Editing a helical minibinder against a DUF2247 family protein

The target is a DUF2247 family protein from Pseudomonadota, possibly just one domain of it: MSWHDALWGYEHQMIGWSGIVELAKDRLCCELDQLIVELSQLRKSEAWKVAELLHSLVSTEHEQSEIISIKKWLFLNLYWLFENKEKIEDPLGGVEKIYADFNYPHEIEDFVRYMPVSGDYDPAEYTINENINRLFYKWRIYLDLT

The starting design is a 67-residue minibinder: SALEEALDSFLDALRAFREVVGHRRREVAEVPPGEREAAEREVDEFFRRGIRYQWQLFRAAVREARQ

Co-folded model of the target and the binder:
């Protein structure tokens, strides 16, 4: 995860100030930098500094398309949902919400419950459970390929 | 009832799918003018295929509810 990714996530409420502090602490195991040290030591009363420090860190990185960060956060949301699906009443409804929130990304269409399947798949030839199992299978495949 | 659940699911799916189609139609406006008609036809075909898909899912659900 780059600092571009962290900034995008922070600005879009995917990760909070304390999560950013955790990322900075983890990064210090591999890279020593004054901005990373400052970010890693922020207290709750200093949370307003997070965006400024992230912008400074982003300026030290090679340019990165916003699309790269969006795809990483899309994956992370779907991964978390999949790992926690037994605790959630309607995990496939969660996929539908993520699909809408990320502006209907084509790459996950195959496991959005209300989206048509391409090719010669006819859902009427299968039970409700079989159609549901296909969705979970496609979801798992997506996570494994990324 | 199982029949009511099947109908509710069908209507919910149609509503959600229509939102996707609306999004895809708005994207066509950003396609170069020379490619716009082809893009519009592709969205229209996608819409028809999706409606047929929802109908087949509904038929399957009704069949199971009647058993």

The site centers on a target loop that includes Tyr114, Met115 and Pro116. The binder's first helix lies against this loop and reaches the target's Asn103, Tyr104 and Glu109. Its second helix runs from the same loop toward the target's Pro123, Ala124 and Ile128.

Every structure and binding outcome here is computed, and nothing is measured. Each round edits the best design so far, called the parent sequence, and is compared with it.

Q: What do Ala13Phe, Gly50Val and Gln54Trp do in round 1?

A: They bring a large predicted loss, and no reliable binding pose emerges. In the parent sequence, Ala13 and Gly50 graze the target's Tyr114 and Pro116, while Gln54 hydrogen-bonds to the Tyr114 backbone. Three bulkier side chains may crowd the loop, but their effects cannot be separated.

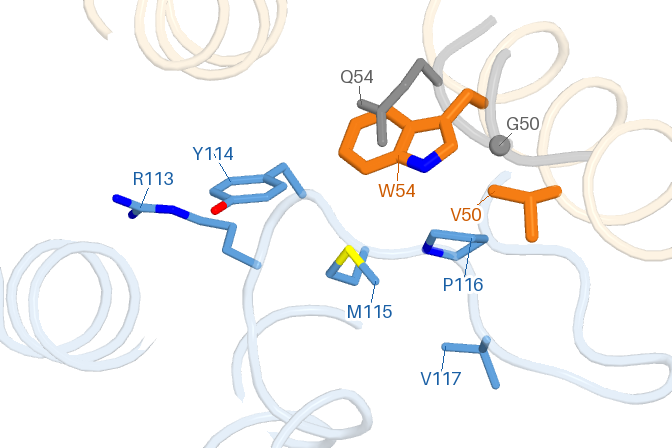
Gln54Trp and Gly50Val laid onto the parent pose near target Arg113 to Val117, with old side chains gray, new ones orange and target residues blue. The close-ups each come from a single predicted structure, whose polar contacts are dashed; the text counts only contacts that most of the models share.

Q: How does Glu19Arg fare?

A: It scores about level with the parent sequence and is not kept. Either side chain on the first helix only brushes the target's Tyr104, which may be why reversing the charge matters so little.

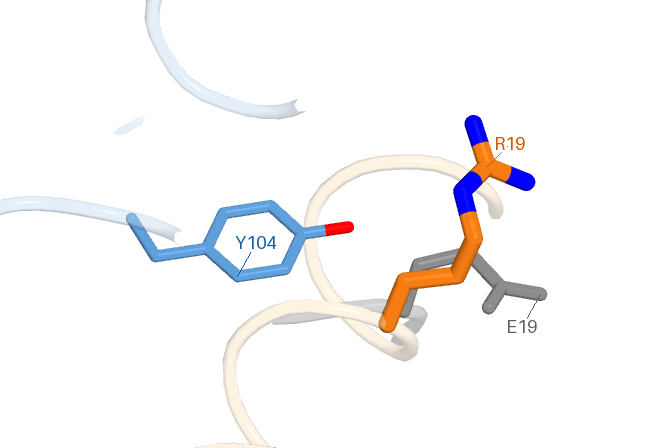
Glu19Arg beside target Tyr104.

Q: What about Phe46Leu with Tyr53Trp, both on the second helix?

A: The modelled interface improves, and both edits carry forward. Leu46 keeps phenylalanine's contacts with the target's Met115 and Pro116. Trp53 retains tyrosine's packing on the target's Met115, Pro116, Val117 and Pro123, and adds Tyr121. Elsewhere, the binder's Arg24 gains a hydrogen bond to the target's Tyr104 backbone. The broader ring plausibly suits this nonpolar patch, though neither edit is tested alone.

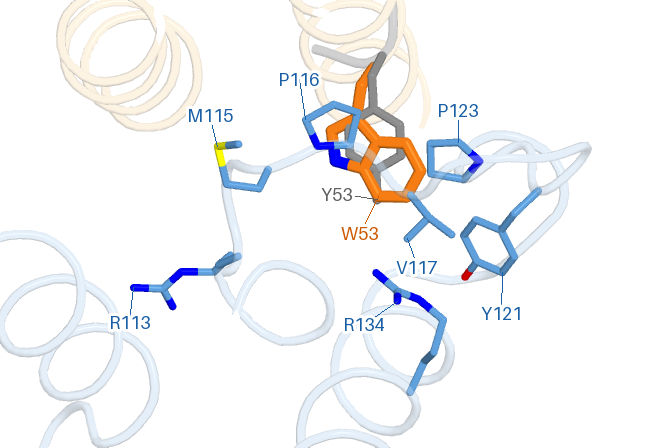
Tyr53Trp among target Met115, Pro116, Val117, Tyr121 and Pro123.

Q: What follows from Arg24Ile?

A: The design scores far below the parent sequence. Arg24 hydrogen-bonds to the target's Tyr99 and the Tyr104 backbone, lies against His106 and forms a salt bridge with Glu109. Isoleucine makes no lasting contact, presumably because it lacks arginine's reach, charge and hydrogen-bond donors.

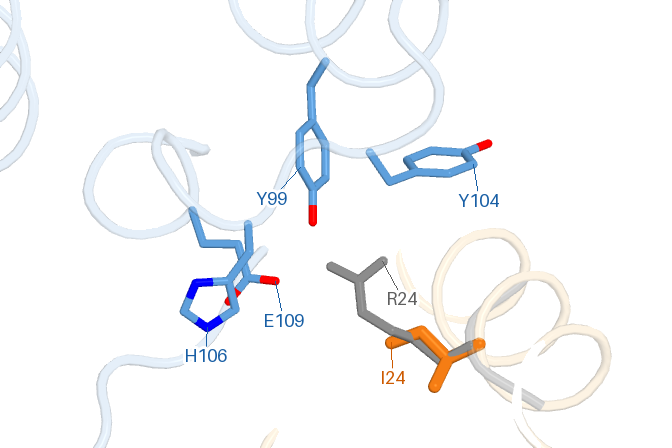
Arg24Ile with target Tyr99, Tyr104, His106 and Glu109.

Q: Round 5 combines Ala13Pro, Glu27Asn and Leu46Phe. What is the result?

A: The set is computed to be strongly unfavorable. Pro13 still skims the target's Tyr114 and Phe46 still meets Met115 and Pro116, but Asn27 loses glutamate's faint touch on His106. The binder's His23 gains a hydrogen bond to the target's Asn103, while Arg24 lets go of Tyr99, Tyr104 and His106. Proline may distort the first helix, although the cause is not isolated.

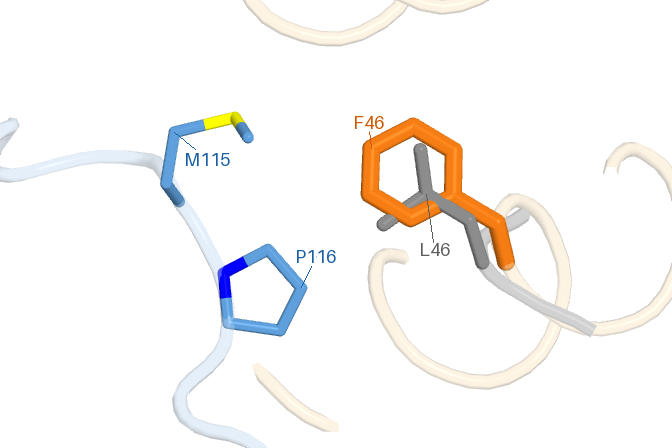
Leu46Phe against target Met115 and Pro116.

Q: How do His23Phe, Gln54Asn and Leu57Asn compare?

A: Together they give a predicted gain and enter the parent sequence. Phe23 gives up histidine's hydrogen bond to the target's Asn103 backbone but still rests on Asn103 and Tyr104. Asn54 preserves the bond to the target's Tyr114 backbone, and Asn57 stays against Pro123.

The additions lie elsewhere. The binder's Trp53 now bonds to the target's Arg113 backbone, Arg49 meets Pro116, and Phe17 trades Pro116 for Tyr114. The shorter side chains may let the loop settle differently, but no single edit can claim the credit.

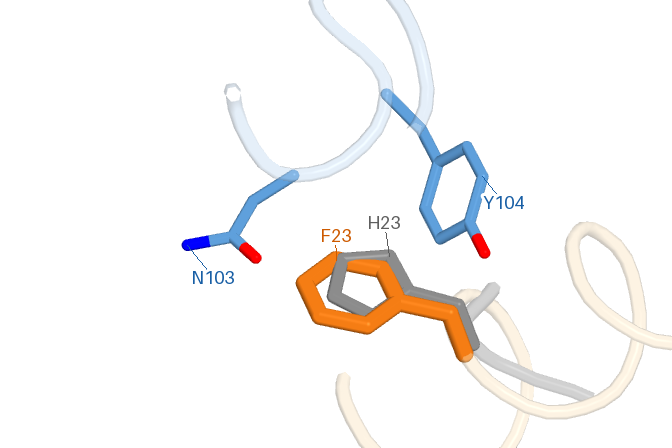
His23Phe next to target Asn103 and Tyr104.

Q: What happens with Ala16Val, Arg24Met and Gln56Ile?

A: The modelled interface deteriorates sharply, leaving the binder's placement uncertain. In the parent sequence, Ala16 sits against the target's Tyr114, and Gln56 hydrogen-bonds to Asp122 while touching Pro123 and Ala124. Isoleucine cannot make that bond, and methionine cannot replace Arg24's salt bridge. Round 4 suggests that losing the arginine could be enough.

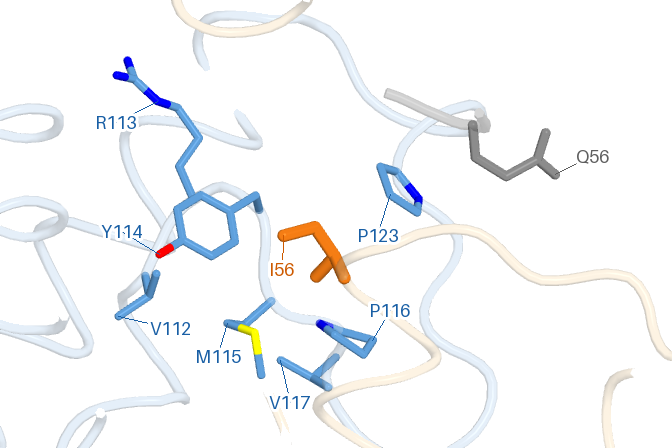
Gln56Ile laid onto the parent pose, with target Val112 to Val117 and Pro123.

Q: And Phe17Asn, Arg49Gln and Gln56Asn?

A: This variant falls far below the parent sequence, with no dependable pose. Phe17 had covered the target's Tyr114 and Met115, Arg49 had leaned on Pro116, and Gln56 had bonded to Asp122. All three replacements are smaller, so lost packing and reach are plausible causes.

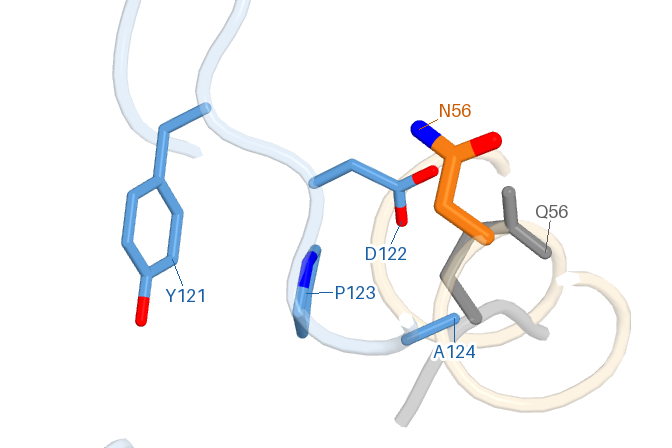
Gln56Asn laid onto the parent pose near target Tyr121 to Ala124.

Q: Where do Ala13Val and Glu19Val lead?

A: They lead to a large predicted loss and an unresolved pose. The original residues hardly reach the target's Tyr114 and Tyr104, so contacts explain little. Valine branches close to the backbone and may weaken the first helix.

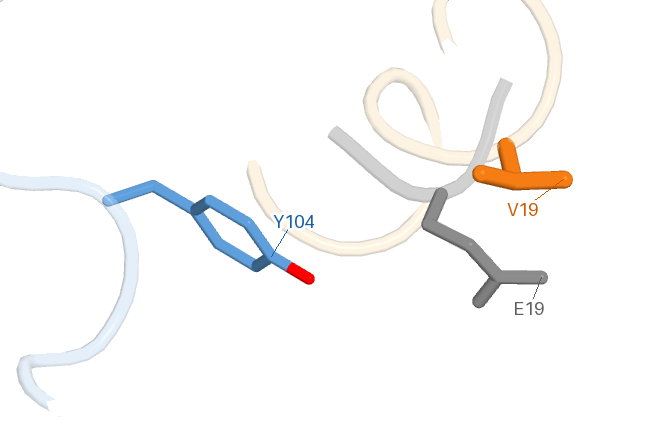
Glu19Val laid onto the parent pose beside target Tyr104.

Q: Round 10 pairs Glu19Ser with Arg63Trp. How does it score?

A: It scores well below the parent sequence, and the model cannot settle on a pose. Glu19 is marginal to the interface, whereas Arg63 on the second helix hydrogen-bonds to the backbone of the target's Ala124 and Tyr126. That makes the tryptophan the likelier cause.

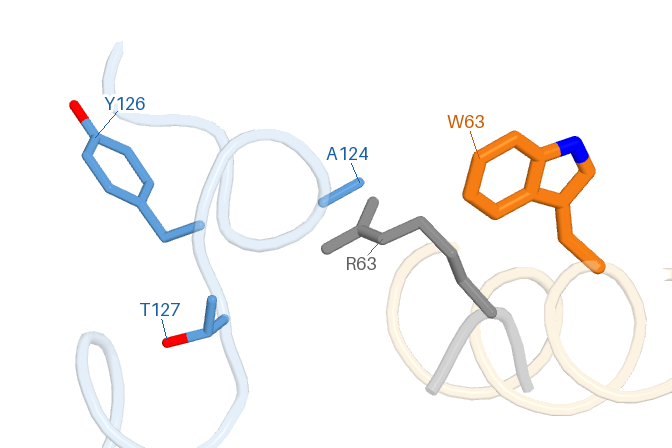
Arg63Trp laid onto the parent pose near target Ala124, Tyr126 and Thr127.

Q: What does Asn54Phe do?

A: It is computed to be highly unfavorable, with no trustworthy pose. Phenylalanine's side chain cannot reproduce asparagine's hydrogen bond to the target's Tyr114 backbone. Along with the tryptophan in round 1, this suggests that the position suits an amide better than a bulky ring.

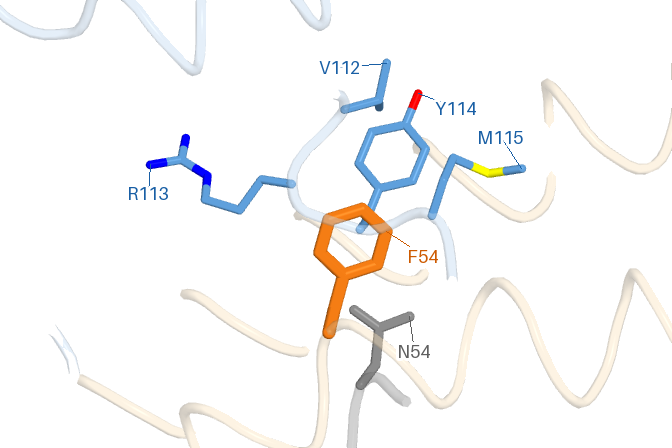
Asn54Phe laid onto the parent pose near target Val112 to Met115.

Q: What about Arg63Trp alone?

A: The predicted loss is large, and the pose is again uncertain. Round 10's result therefore does not require Glu19Ser. Arginine's flexible, donor-rich tip probably fits the target backbone at Ala124 and Tyr126 in a way that a rigid ring cannot.

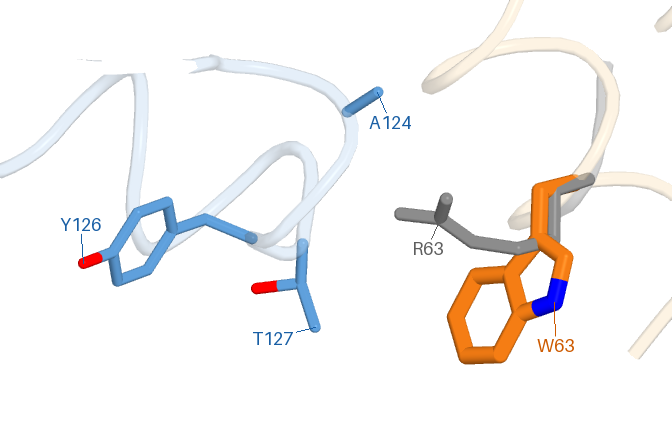
Arg63Trp with target Ala124, Tyr126 and Thr127.

Q: What is the effect of Ala13Gly?

A: The modelled interface deteriorates badly, and no convincing pose remains. Alanine's slight contact with the target's Tyr114 hardly explains this. Alanine favors helices more than glycine, valine, proline or phenylalanine does, so its role may be structural.

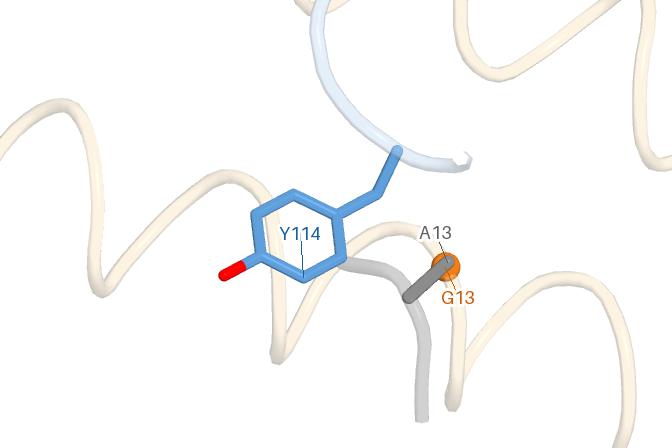
Ala13Gly laid onto the parent pose beside target Tyr114.

Q: How do Asn54Gln and Glu64Met fare together?

A: They produce a large predicted loss, and the binder shifts. Gln54 keeps the hydrogen bond to the target's Tyr114 backbone but no longer packs against that residue. Met64 loses glutamate's bond to the target's Ile128 backbone and only grazes it. The binder's Phe17 and Gln56 also part from the target's Tyr114 and Ala124, respectively. Earlier parent sequences carried Gln54, which points tentatively to Glu64Met.

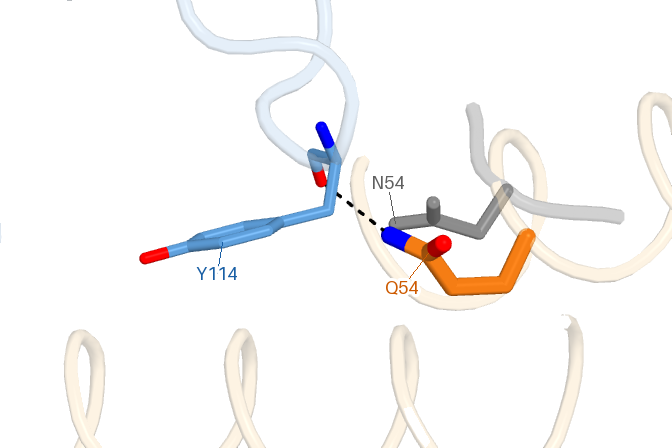
Asn54Gln at target Tyr114.

Q: What comes of Ala16Gln, Val20Pro and Asn54Gln?

A: The combination scores far below the parent sequence and yields no reliable pose. Ala16 and Asn54 had flanked the target's Tyr114, while Val20 had nestled against Tyr104, Tyr114 and Met115. Proline could disrupt the helix and Gln16 could crowd the tyrosine, but these remain inferences.

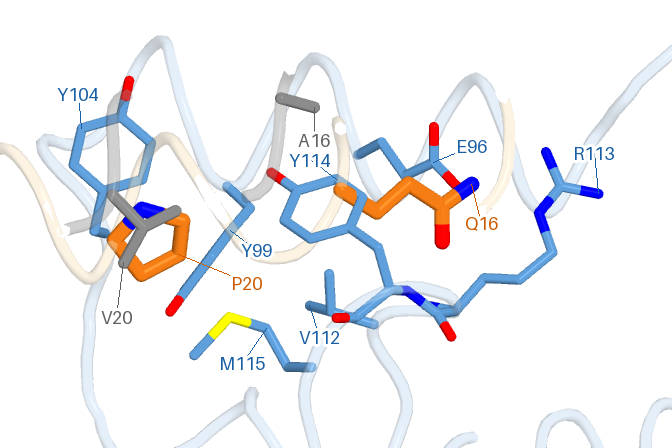
Val20Pro and Ala16Gln laid onto the parent pose near target Tyr104, Tyr114 and Met115.

Q: What does Ala60Val do?

A: It is computed to be favorable and is kept. On the second helix, alanine only skirts the target's Pro123, Ala124, Tyr126 and Ile128. Valine packs against Ala124, Thr127 and Ile128, suggesting that its extra methyl groups fill a small gap.

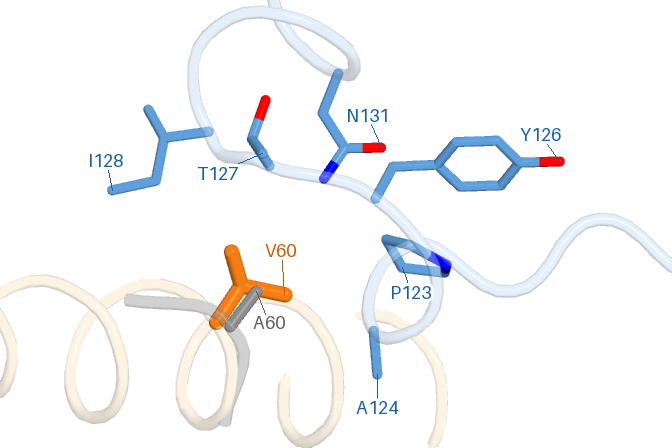
Ala60Val among target Pro123, Ala124, Tyr126, Thr127 and Ile128.

The best design carries His23Phe, Phe46Leu, Tyr53Trp, Gln54Asn, Leu57Asn and Ala60Val. It scores far above the start, and its predicted interface is confident.

Its sequence is: SALEEALDSFLDALRAFREVVGFRRREVAEVPPGEREAAEREVDELFRRGIRWNWQNFRVAVREARQ

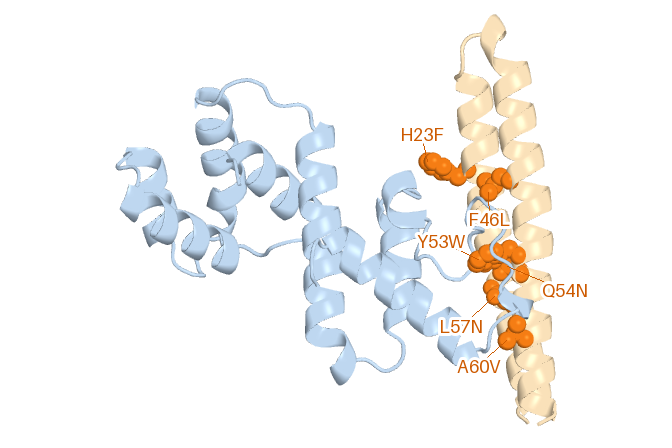
The final complex, with the target pale blue, the binder pale orange and side chains that differ from the start as orange spheres.

For this target, the predictions favor nonpolar cover over the Tyr114 to Pro116 loop, supplied by the binder's Ala16, Phe17, Val20, Leu46 and Trp53. The binder's Phe23 covers the target's Tyr104, and a modest branched side chain at binder position 60 suits the surface near the target's Ile128.

Around that packing, the predictions favor polar side chains. Single edits give the clearest support to the binder's Arg24, facing the target's Glu109, and to Asn54 and Arg63, which bond to the target backbone. The evidence for the binder's Gln56 and Glu64 comes only from combined edits. The predictions argue against making these polar positions hydrophobic, against replacing the binder's Ala13 and, less directly, against putting proline in the first helix.